Target, chorismate mutase: MIAIRGAITVNVDSKEAILEGTELMLRTIIEENNLNDDEIISIVFSATKDLTQIYPAVAARNLGITCASLLCVQEMYVAESLAKCLRILMHVEKNLLQKDIKHVYLRDAKILRPDLTKKG

Starting binder, a nanobody (VHH): DVQLVESGGGLVNPGGSLRLSCAASGRTFSEYAYGWFRQAPGKEREFVVAILPSGTTYDAVSLEGRFTISRDNAKNTVYLQINSLRPEDTAVYYCASTEETRLIRLRNEEVYDYWGQGTLVTVSS

Co-folded model of the target and the binder:
């Protein structure tokens, strides 16, 4: 079993923006890791408190994700943290090593990758 | 039995646009989902874009929205609009059909039962 992280920001607290951002993040995770629907065990979504218009998990249903267990939570508030941020913790059953998985950080959420270093 | 015939391939300049057609023969066109895949020389075939009978679409994120699928149930035809063509888009493009109803699964070649023979798109420099 492996765990994949994702994060993305949206420009506005709207149903459309939350769904669009969550769908992009989910599609990117699935494509970069070559995942099938039945390999996804669970998805925990978090949203910062400034995102209120819809559950991010609706994006997963719109994509036809049917096997995974879905949970939406509110992101713990931290002063001066990134606003309008959607995150995912996804658990996957696939024959891959944890070191070989590709985490996804999109838009302004790229600042959340402290483990990213400049490598040649 | 479904037969799929792609057309509209050819030589195009970078930055150009091209529309491919996929003519489907057989019964029940409106009940199938359709996908476009492509295979560049020396590479594995890859997913491009797909459409459900409902008209809902799913496109490969890496292609940056440059590929748009549509269907015309009256003509039993599926289209692929390719914009802002790049040399790396040079490939044989394949149309395929499936009874799959879940959007996320349409990226998987294994769910497609019927395939066309492909049409070549060459983007020159």

Residues are numbered sequentially along each chain, not by an antibody scheme. All structures are computed, and each change in binding is a model's assessment of the predicted interface, not a measurement.

The site on the target combines helical residues, including Arg27, Ile30, Glu31, Asp37 and Leu63, with loops at Asn34 to Asn36 and Gly64 to Thr66. The binder meets it with Tyr58 and Asp59 of CDR2, framework Val61, and Arg102, Leu103, Ile104, Arg107 and Asn108 of CDR3. Each design edits the incumbent, the best binder so far, and is compared with it.

## Design 1: L103I+N108T

In the binder's CDR3, Leu103 rests on target Leu63 and Asn108 hydrogen-bonds to target Asn36. The pair of edits is predicted to be a loss for binding, and the starting binder stays. Both contacts survive, but binder Tyr58 leaves target Leu63 and binder Val61 loses packing. The binder may sit differently, though neither edit can be singled out.

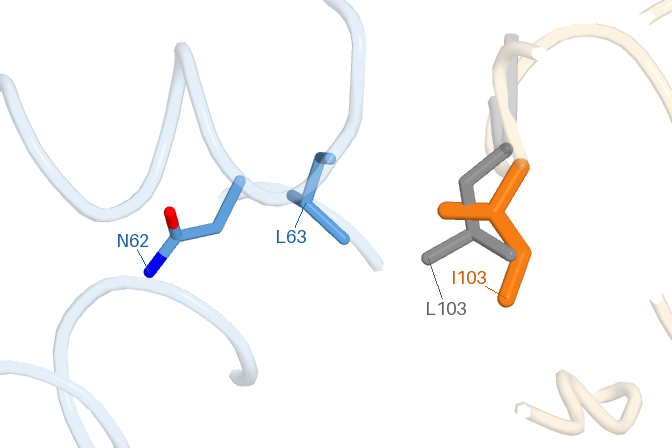
L103I beside target Asn62 and Leu63, with the old side chain gray, the new one orange and target residues blue. Each close-up shows one of several predicted models, with close polar atoms joined by dashes; some don't hold up in repeat predictions, and the text doesn't count them.

## Design 2: A33S+N108R

Binder Ala33, in CDR1, has no steady target contact, while Asn108 bonds to target Asn36. This variant is the stronger binder in the model and becomes the incumbent. Arg108 keeps the hydrogen bond and also lies against Asn36, whereas Ser33 stays out of the interface. Arginine's reach may help, but the edits are not tested separately.

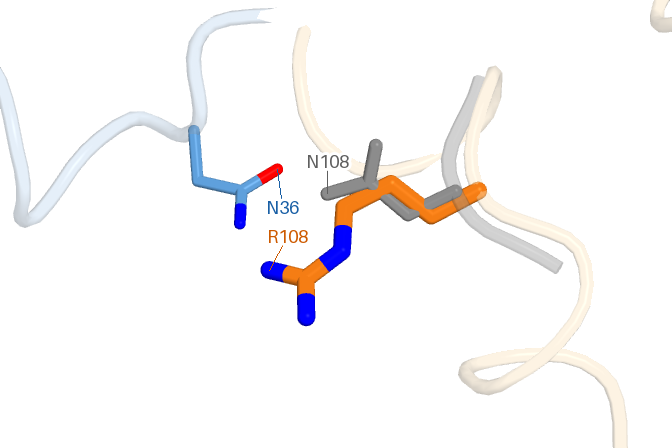
N108R beside target Asn36.

## Design 3: R108Y

The binder's new Arg108 both touches and hydrogen-bonds to target Asn36. Tyrosine here seems to hurt predicted binding badly and is dropped. It contacts target Leu35 and Asn36 and bonds to their backbone, but binder Arg107 loses its own bond to Leu35. The rigid ring may be competing with its neighbor for the loop.

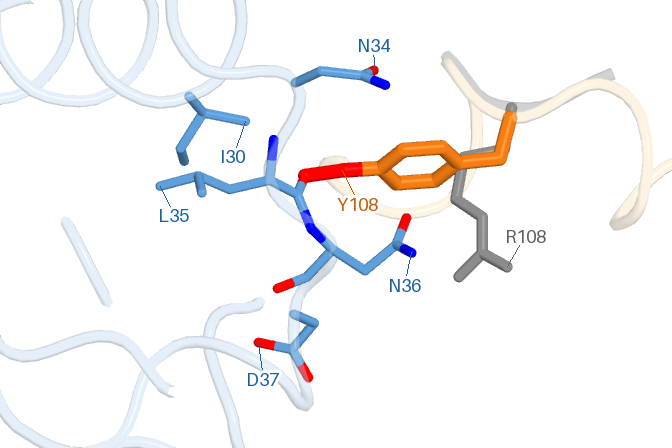
R108Y with target Ile30 and Asn34 to Asp37.

## Design 4: R107K+R108H

Binder Arg107 lies against target Ile30 and hydrogen-bonds to Asn34 and the Leu35 backbone, while Arg108 holds target Asn36. The edits are expected to make the binder far inferior to the incumbent. Lys107 keeps Ile30 and Leu35 but misses Asn34, and His108 still holds Asn36. Such modest contact changes do not explain so large a drop.

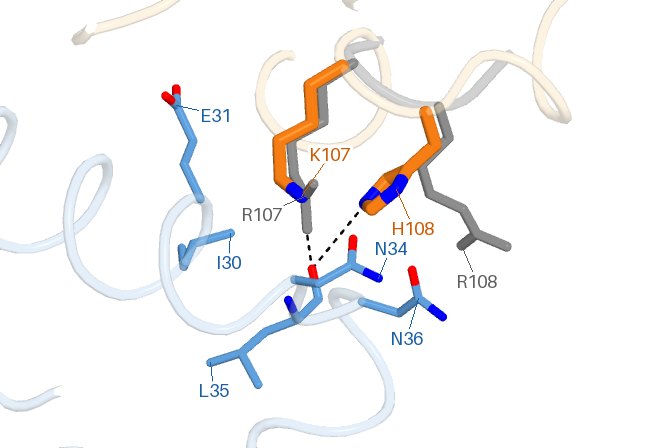
R107K+R108H with target Ile30, Glu31 and Asn34 to Asn36.

## Design 5: R107Q

Here Arg107, which links target Ile30 to the Asn34 and Leu35 loop, changes alone. The computed result is a loss for binding. Gln107 only grazes Ile30 and Leu35, and the hydrogen bonds disappear. Shorter and uncharged, glutamine probably cannot span helix and loop as arginine does.

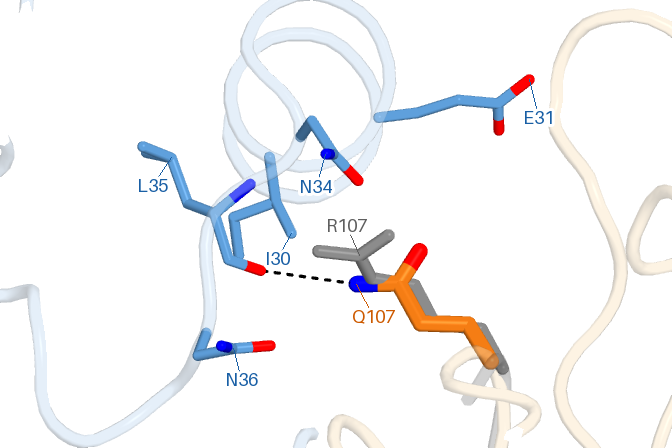
R107Q with target Ile30, Glu31 and Asn34 to Asn36.

## Design 6: L103V+R108I

Binder Leu103 touches target Leu63, and Arg108 bonds to target Asn36. Built from the incumbent, this variant is predicted to be the weaker binder. Val103 still meets Leu63 and Ile108 still meets Asn36, but isoleucine's side chain cannot form a hydrogen bond. That loss, the smaller residue at 103, or both may be responsible.

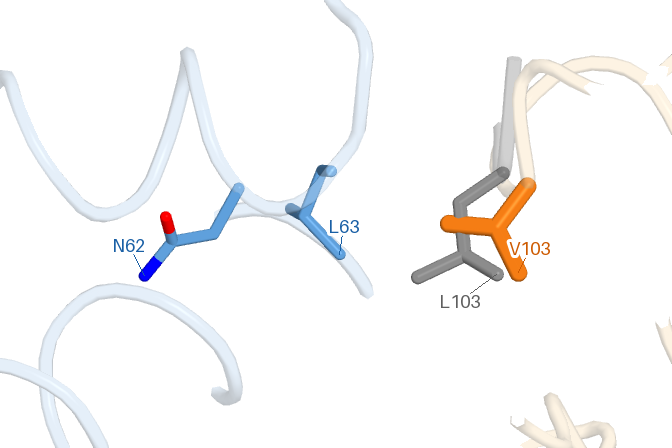
L103V beside target Asn62 and Leu63.

## Design 7: R107Y+R108I

The two binder arginines together cover target Ile30 and the loop from Asn34 to Asn36. Replacing them appears to hurt modelled binding, so both stay. Tyr107 lies against target Ile30 and Glu31 and bonds to the Ile30 and Leu35 backbone, while Ile108 merely touches Asn36. Removing positive charge near target Glu31 and Asp37 may outweigh the new contacts.

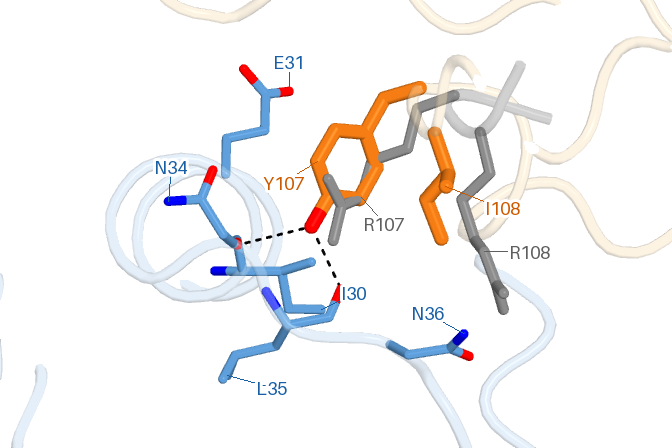
R107Y+R108I with target Ile30, Glu31 and Asn34 to Asn36.

## Design 8: I104Q

Binder Ile104 nestles among target Ile30, Asp37 and Ile65, and its backbone hydrogen-bonds to that of target Leu63. Glutamine is predicted to leave the binder far inferior to the incumbent. The backbone bond persists, but the side chain loses both target isoleucines and lies against Asp37 and Leu63. A polar amide is likely a poor match for this largely hydrophobic recess.

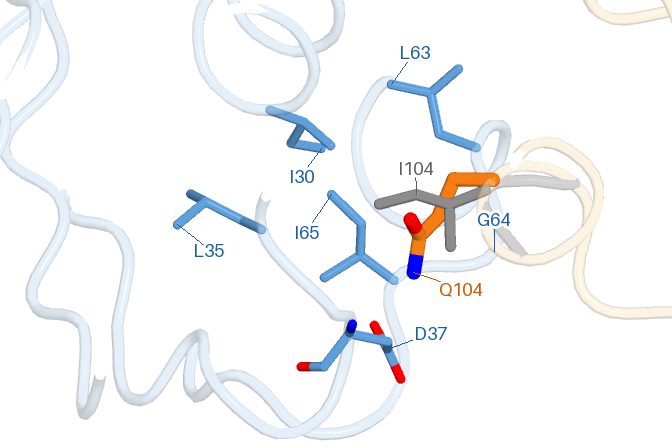
I104Q with target Ile30, Asp37, Leu63 and Ile65.

## Design 9: Y58H+R107S

In CDR2, Tyr58 rests on target Arg27 and Leu63, while Arg107 in CDR3 spans target Ile30 and the adjoining loop. By prediction, these edits are a large loss for binding. His58 retains only Arg27, and Ser107 makes no steady contact. Shrinking both side chains presumably uncovers hydrophobic target surface, although their shares of the loss are unknown.

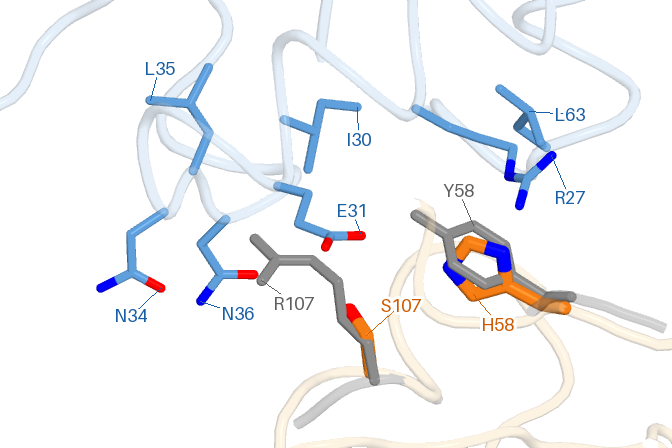
Y58H+R107S with target Arg27, Ile30, Glu31, Leu35 and Leu63.

## Design 10: Y58W

Binder Tyr58, lying on target Arg27 and Leu63, now changes alone. The tryptophan variant is computed to be the stronger binder and becomes the incumbent. Trp58 keeps both contacts, extends to target Ile30 and hydrogen-bonds to Glu31. The indole probably suits this patch because it offers a broad nonpolar face with a hydrogen-bond donor at its edge.

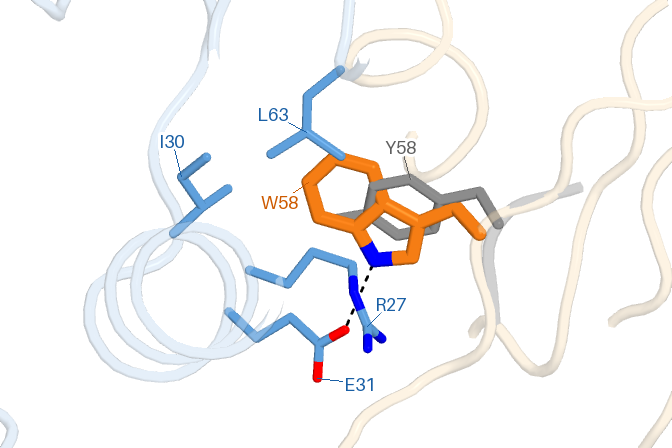
Y58W with target Arg27, Ile30, Glu31 and Leu63.

## Design 11: L103P

The only target contact of binder Leu103 is Leu63. Proline seems to hurt binding in the model, and leucine stays. Pro103 still touches Leu63, but binder Trp58 and Arg107 both lose contact with target Glu31. Proline's constrained backbone may reshape CDR3 and shift the wider interface.

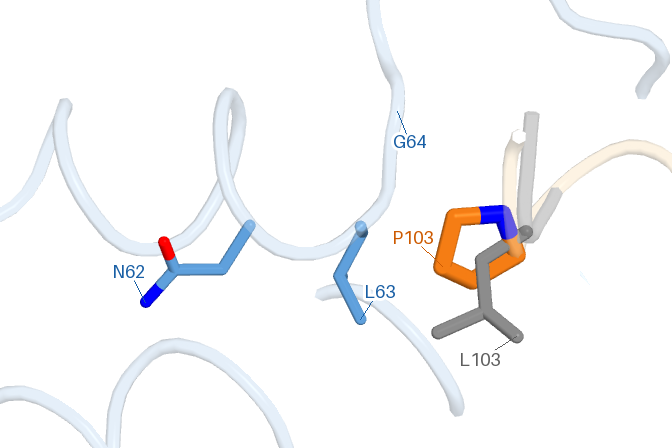
L103P with target Asn62, Leu63 and Gly64.

## Design 12: W58R

Binder Trp58 covers target Arg27, Ile30 and Leu63 and bonds to Glu31. Arginine is expected to make the binder far inferior to the incumbent. The model cannot place the complex reliably, so new contacts cannot be read. Plausibly, losing the ring and bringing a positive charge near target Arg27 both count against it.

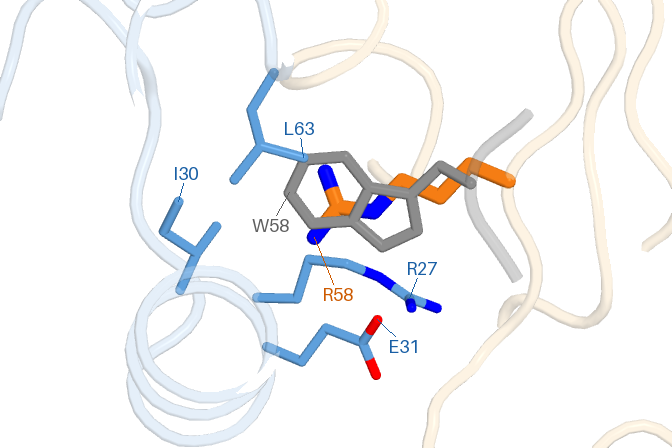
W58R with target Arg27, Ile30, Glu31 and Leu63.

## Design 13: D59P

Binder Asp59, in CDR2, holds target Arg27 through a salt bridge and a backbone hydrogen bond. The edit makes little predicted difference to binding, and the incumbent is kept. Pro59 preserves the backbone bond and lies against Arg27. Either this packing compensates for the salt bridge, or the charge pair contributes little.

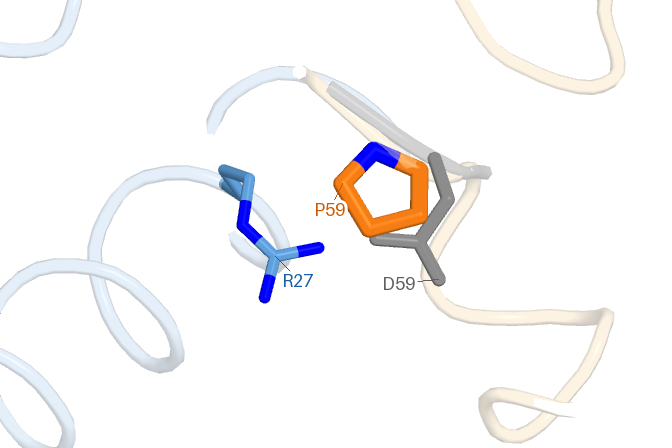
D59P beside target Arg27.

## Design 14: R107W

In this incumbent, Arg107 touches target Ile30 and Glu31 and bonds to the Leu35 backbone. The tryptophan variant is much the weaker binder by prediction. Trp107 contacts Ile30, Glu31 and Asn34 but makes no hydrogen bond. Bulk apparently cannot replace a long, flexible, charged side chain here.

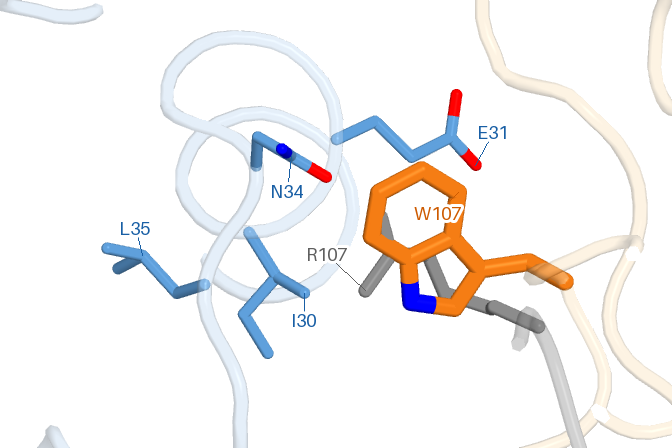
R107W with target Ile30, Glu31, Asn34 and Leu35.

## Design 15: R102Y+R108Y

Binder Arg102 forms a salt bridge with target Asp37 and touches Thr66, while Arg108 bonds to target Asn34 and Asn36. The tyrosines appear to hurt computed binding severely. Tyr102 keeps only Thr66, and Tyr108 trades the asparagine bonds for one to the target Leu35 backbone. Since R108Y alone was already heavily penalized, the cost of the lost salt bridge is unclear.

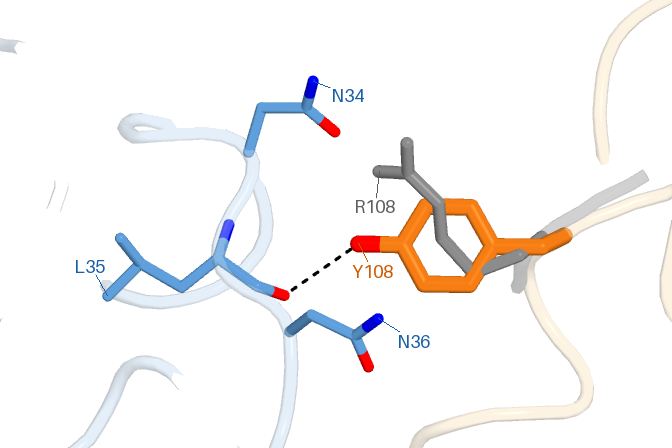
R108Y with target Asn34, Leu35 and Asn36.

## Design 16: I104L

Binder Ile104 sits against target Ile30, Asp37 and Gly64, with its backbone bonded to Leu63. Its isomer leucine is predicted to make the binder far inferior to the incumbent. Leu104 contacts Ile30, Asp37 and Ile65, but the backbone bond is gone. Hydrophobicity alone seems insufficient: isoleucine's branch near the backbone may let it fill the recess while keeping that bond aligned.

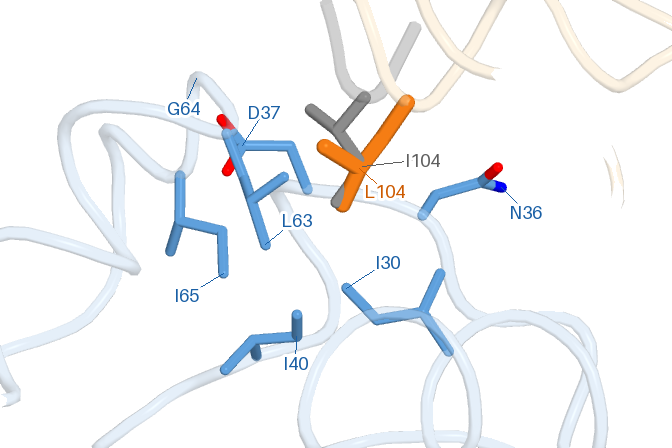
I104L with target Ile30, Asp37, Leu63, Gly64 and Ile65.

## Design 17: T56S+T98S

Neither binder Thr56 in CDR2 nor Thr98 in CDR3 touches the target steadily. The edits are a modelled gain for binding, and this design becomes the incumbent. The serines make no steady contact either, and binder Arg108 loses its packing against target Asn36. The contacts do not explain the gain, though an indirect effect on loop shape is possible.

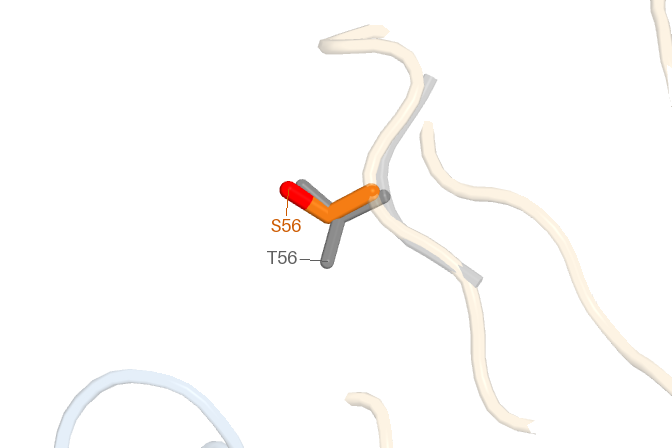
T56S, with no target residue close enough to be drawn.

## Design 18: I104M+R107N

Binder Ile104 meets target Ile30 and Asp37 and bonds to the Leu63 backbone, while Arg107 lies along target Ile30 and Glu31. This variant is predicted to be much the weaker binder and is set aside. Met104 keeps the backbone bond and reaches further, to target Ile40 and Ile65 among others, but Asn107 scarcely brushes the helix. Binder Arg102 also loses its bond to target Thr66. Either edit could be responsible, and methionine's wider reach does not rescue the pair.

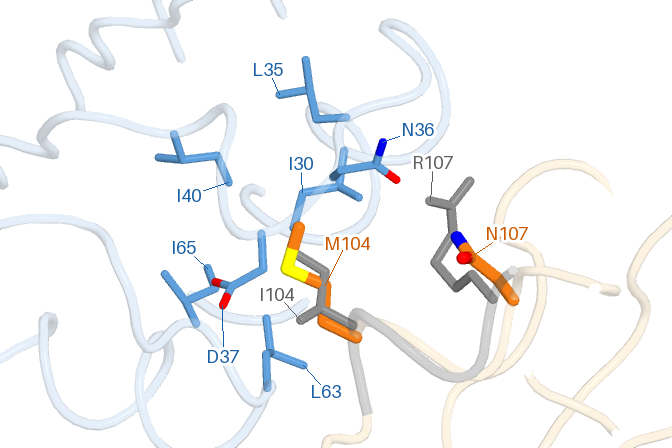
I104M+R107N with target Ile30, Leu35, Asp37, Ile40, Leu63 and Ile65.

## What the target favors

The best binder overall is design 17, carrying A33S+T56S+Y58W+T98S+N108R. Its interface is confidently modelled, and it is predicted to bind far better than the starting nanobody.

Final binder: DVQLVESGGGLVNPGGSLRLSCAASGRTFSEYSYGWFRQAPGKEREFVVAILPSGSTWDAVSLEGRFTISRDNAKNTVYLQINSLRPEDTAVYYCASSEETRLIRLRREEVYDYWGQGTLVTVSS

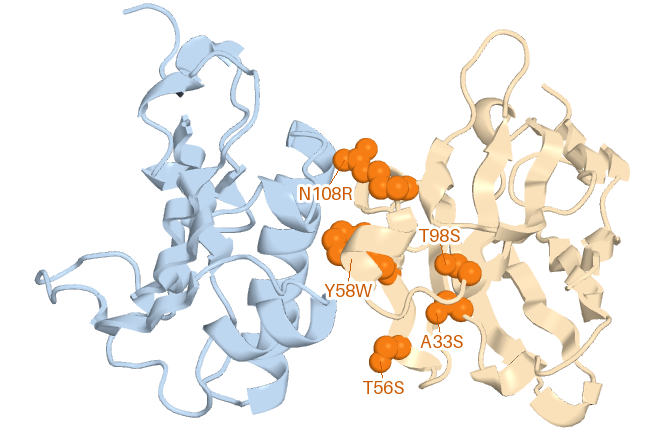
The final complex, with the target pale blue, the binder pale orange and side chains that differ from the start as orange spheres.

The predictions favor an interface built around target Ile30 and Leu63. Binder position 58 does best with tryptophan, which covers both and bonds to target Glu31. Position 104 calls for isoleucine, with its backbone paired to target Leu63. Leucine is preferred at 103, although only proline was tested there alone.

Around this core, the predictions favor arginine at binder positions 107 and 108, facing target Glu31 and the Asn34 to Asn36 loop. Binder Arg102 pairs with target Asp37 and Val61 lies against the target helix, but neither is tested in isolation. Position 59 accepts aspartate or proline, each keeping the backbone bond to target Arg27. The serines at 33, 56 and 98 accompany predicted gains without steady target contact.

The edits to avoid, by these predictions, are arginine at 58, proline at 103, glutamine or leucine at 104, glutamine or tryptophan at 107, and tyrosine at 108. Added contacts alone are a poor guide, since several designs gain them and are still predicted to bind more weakly.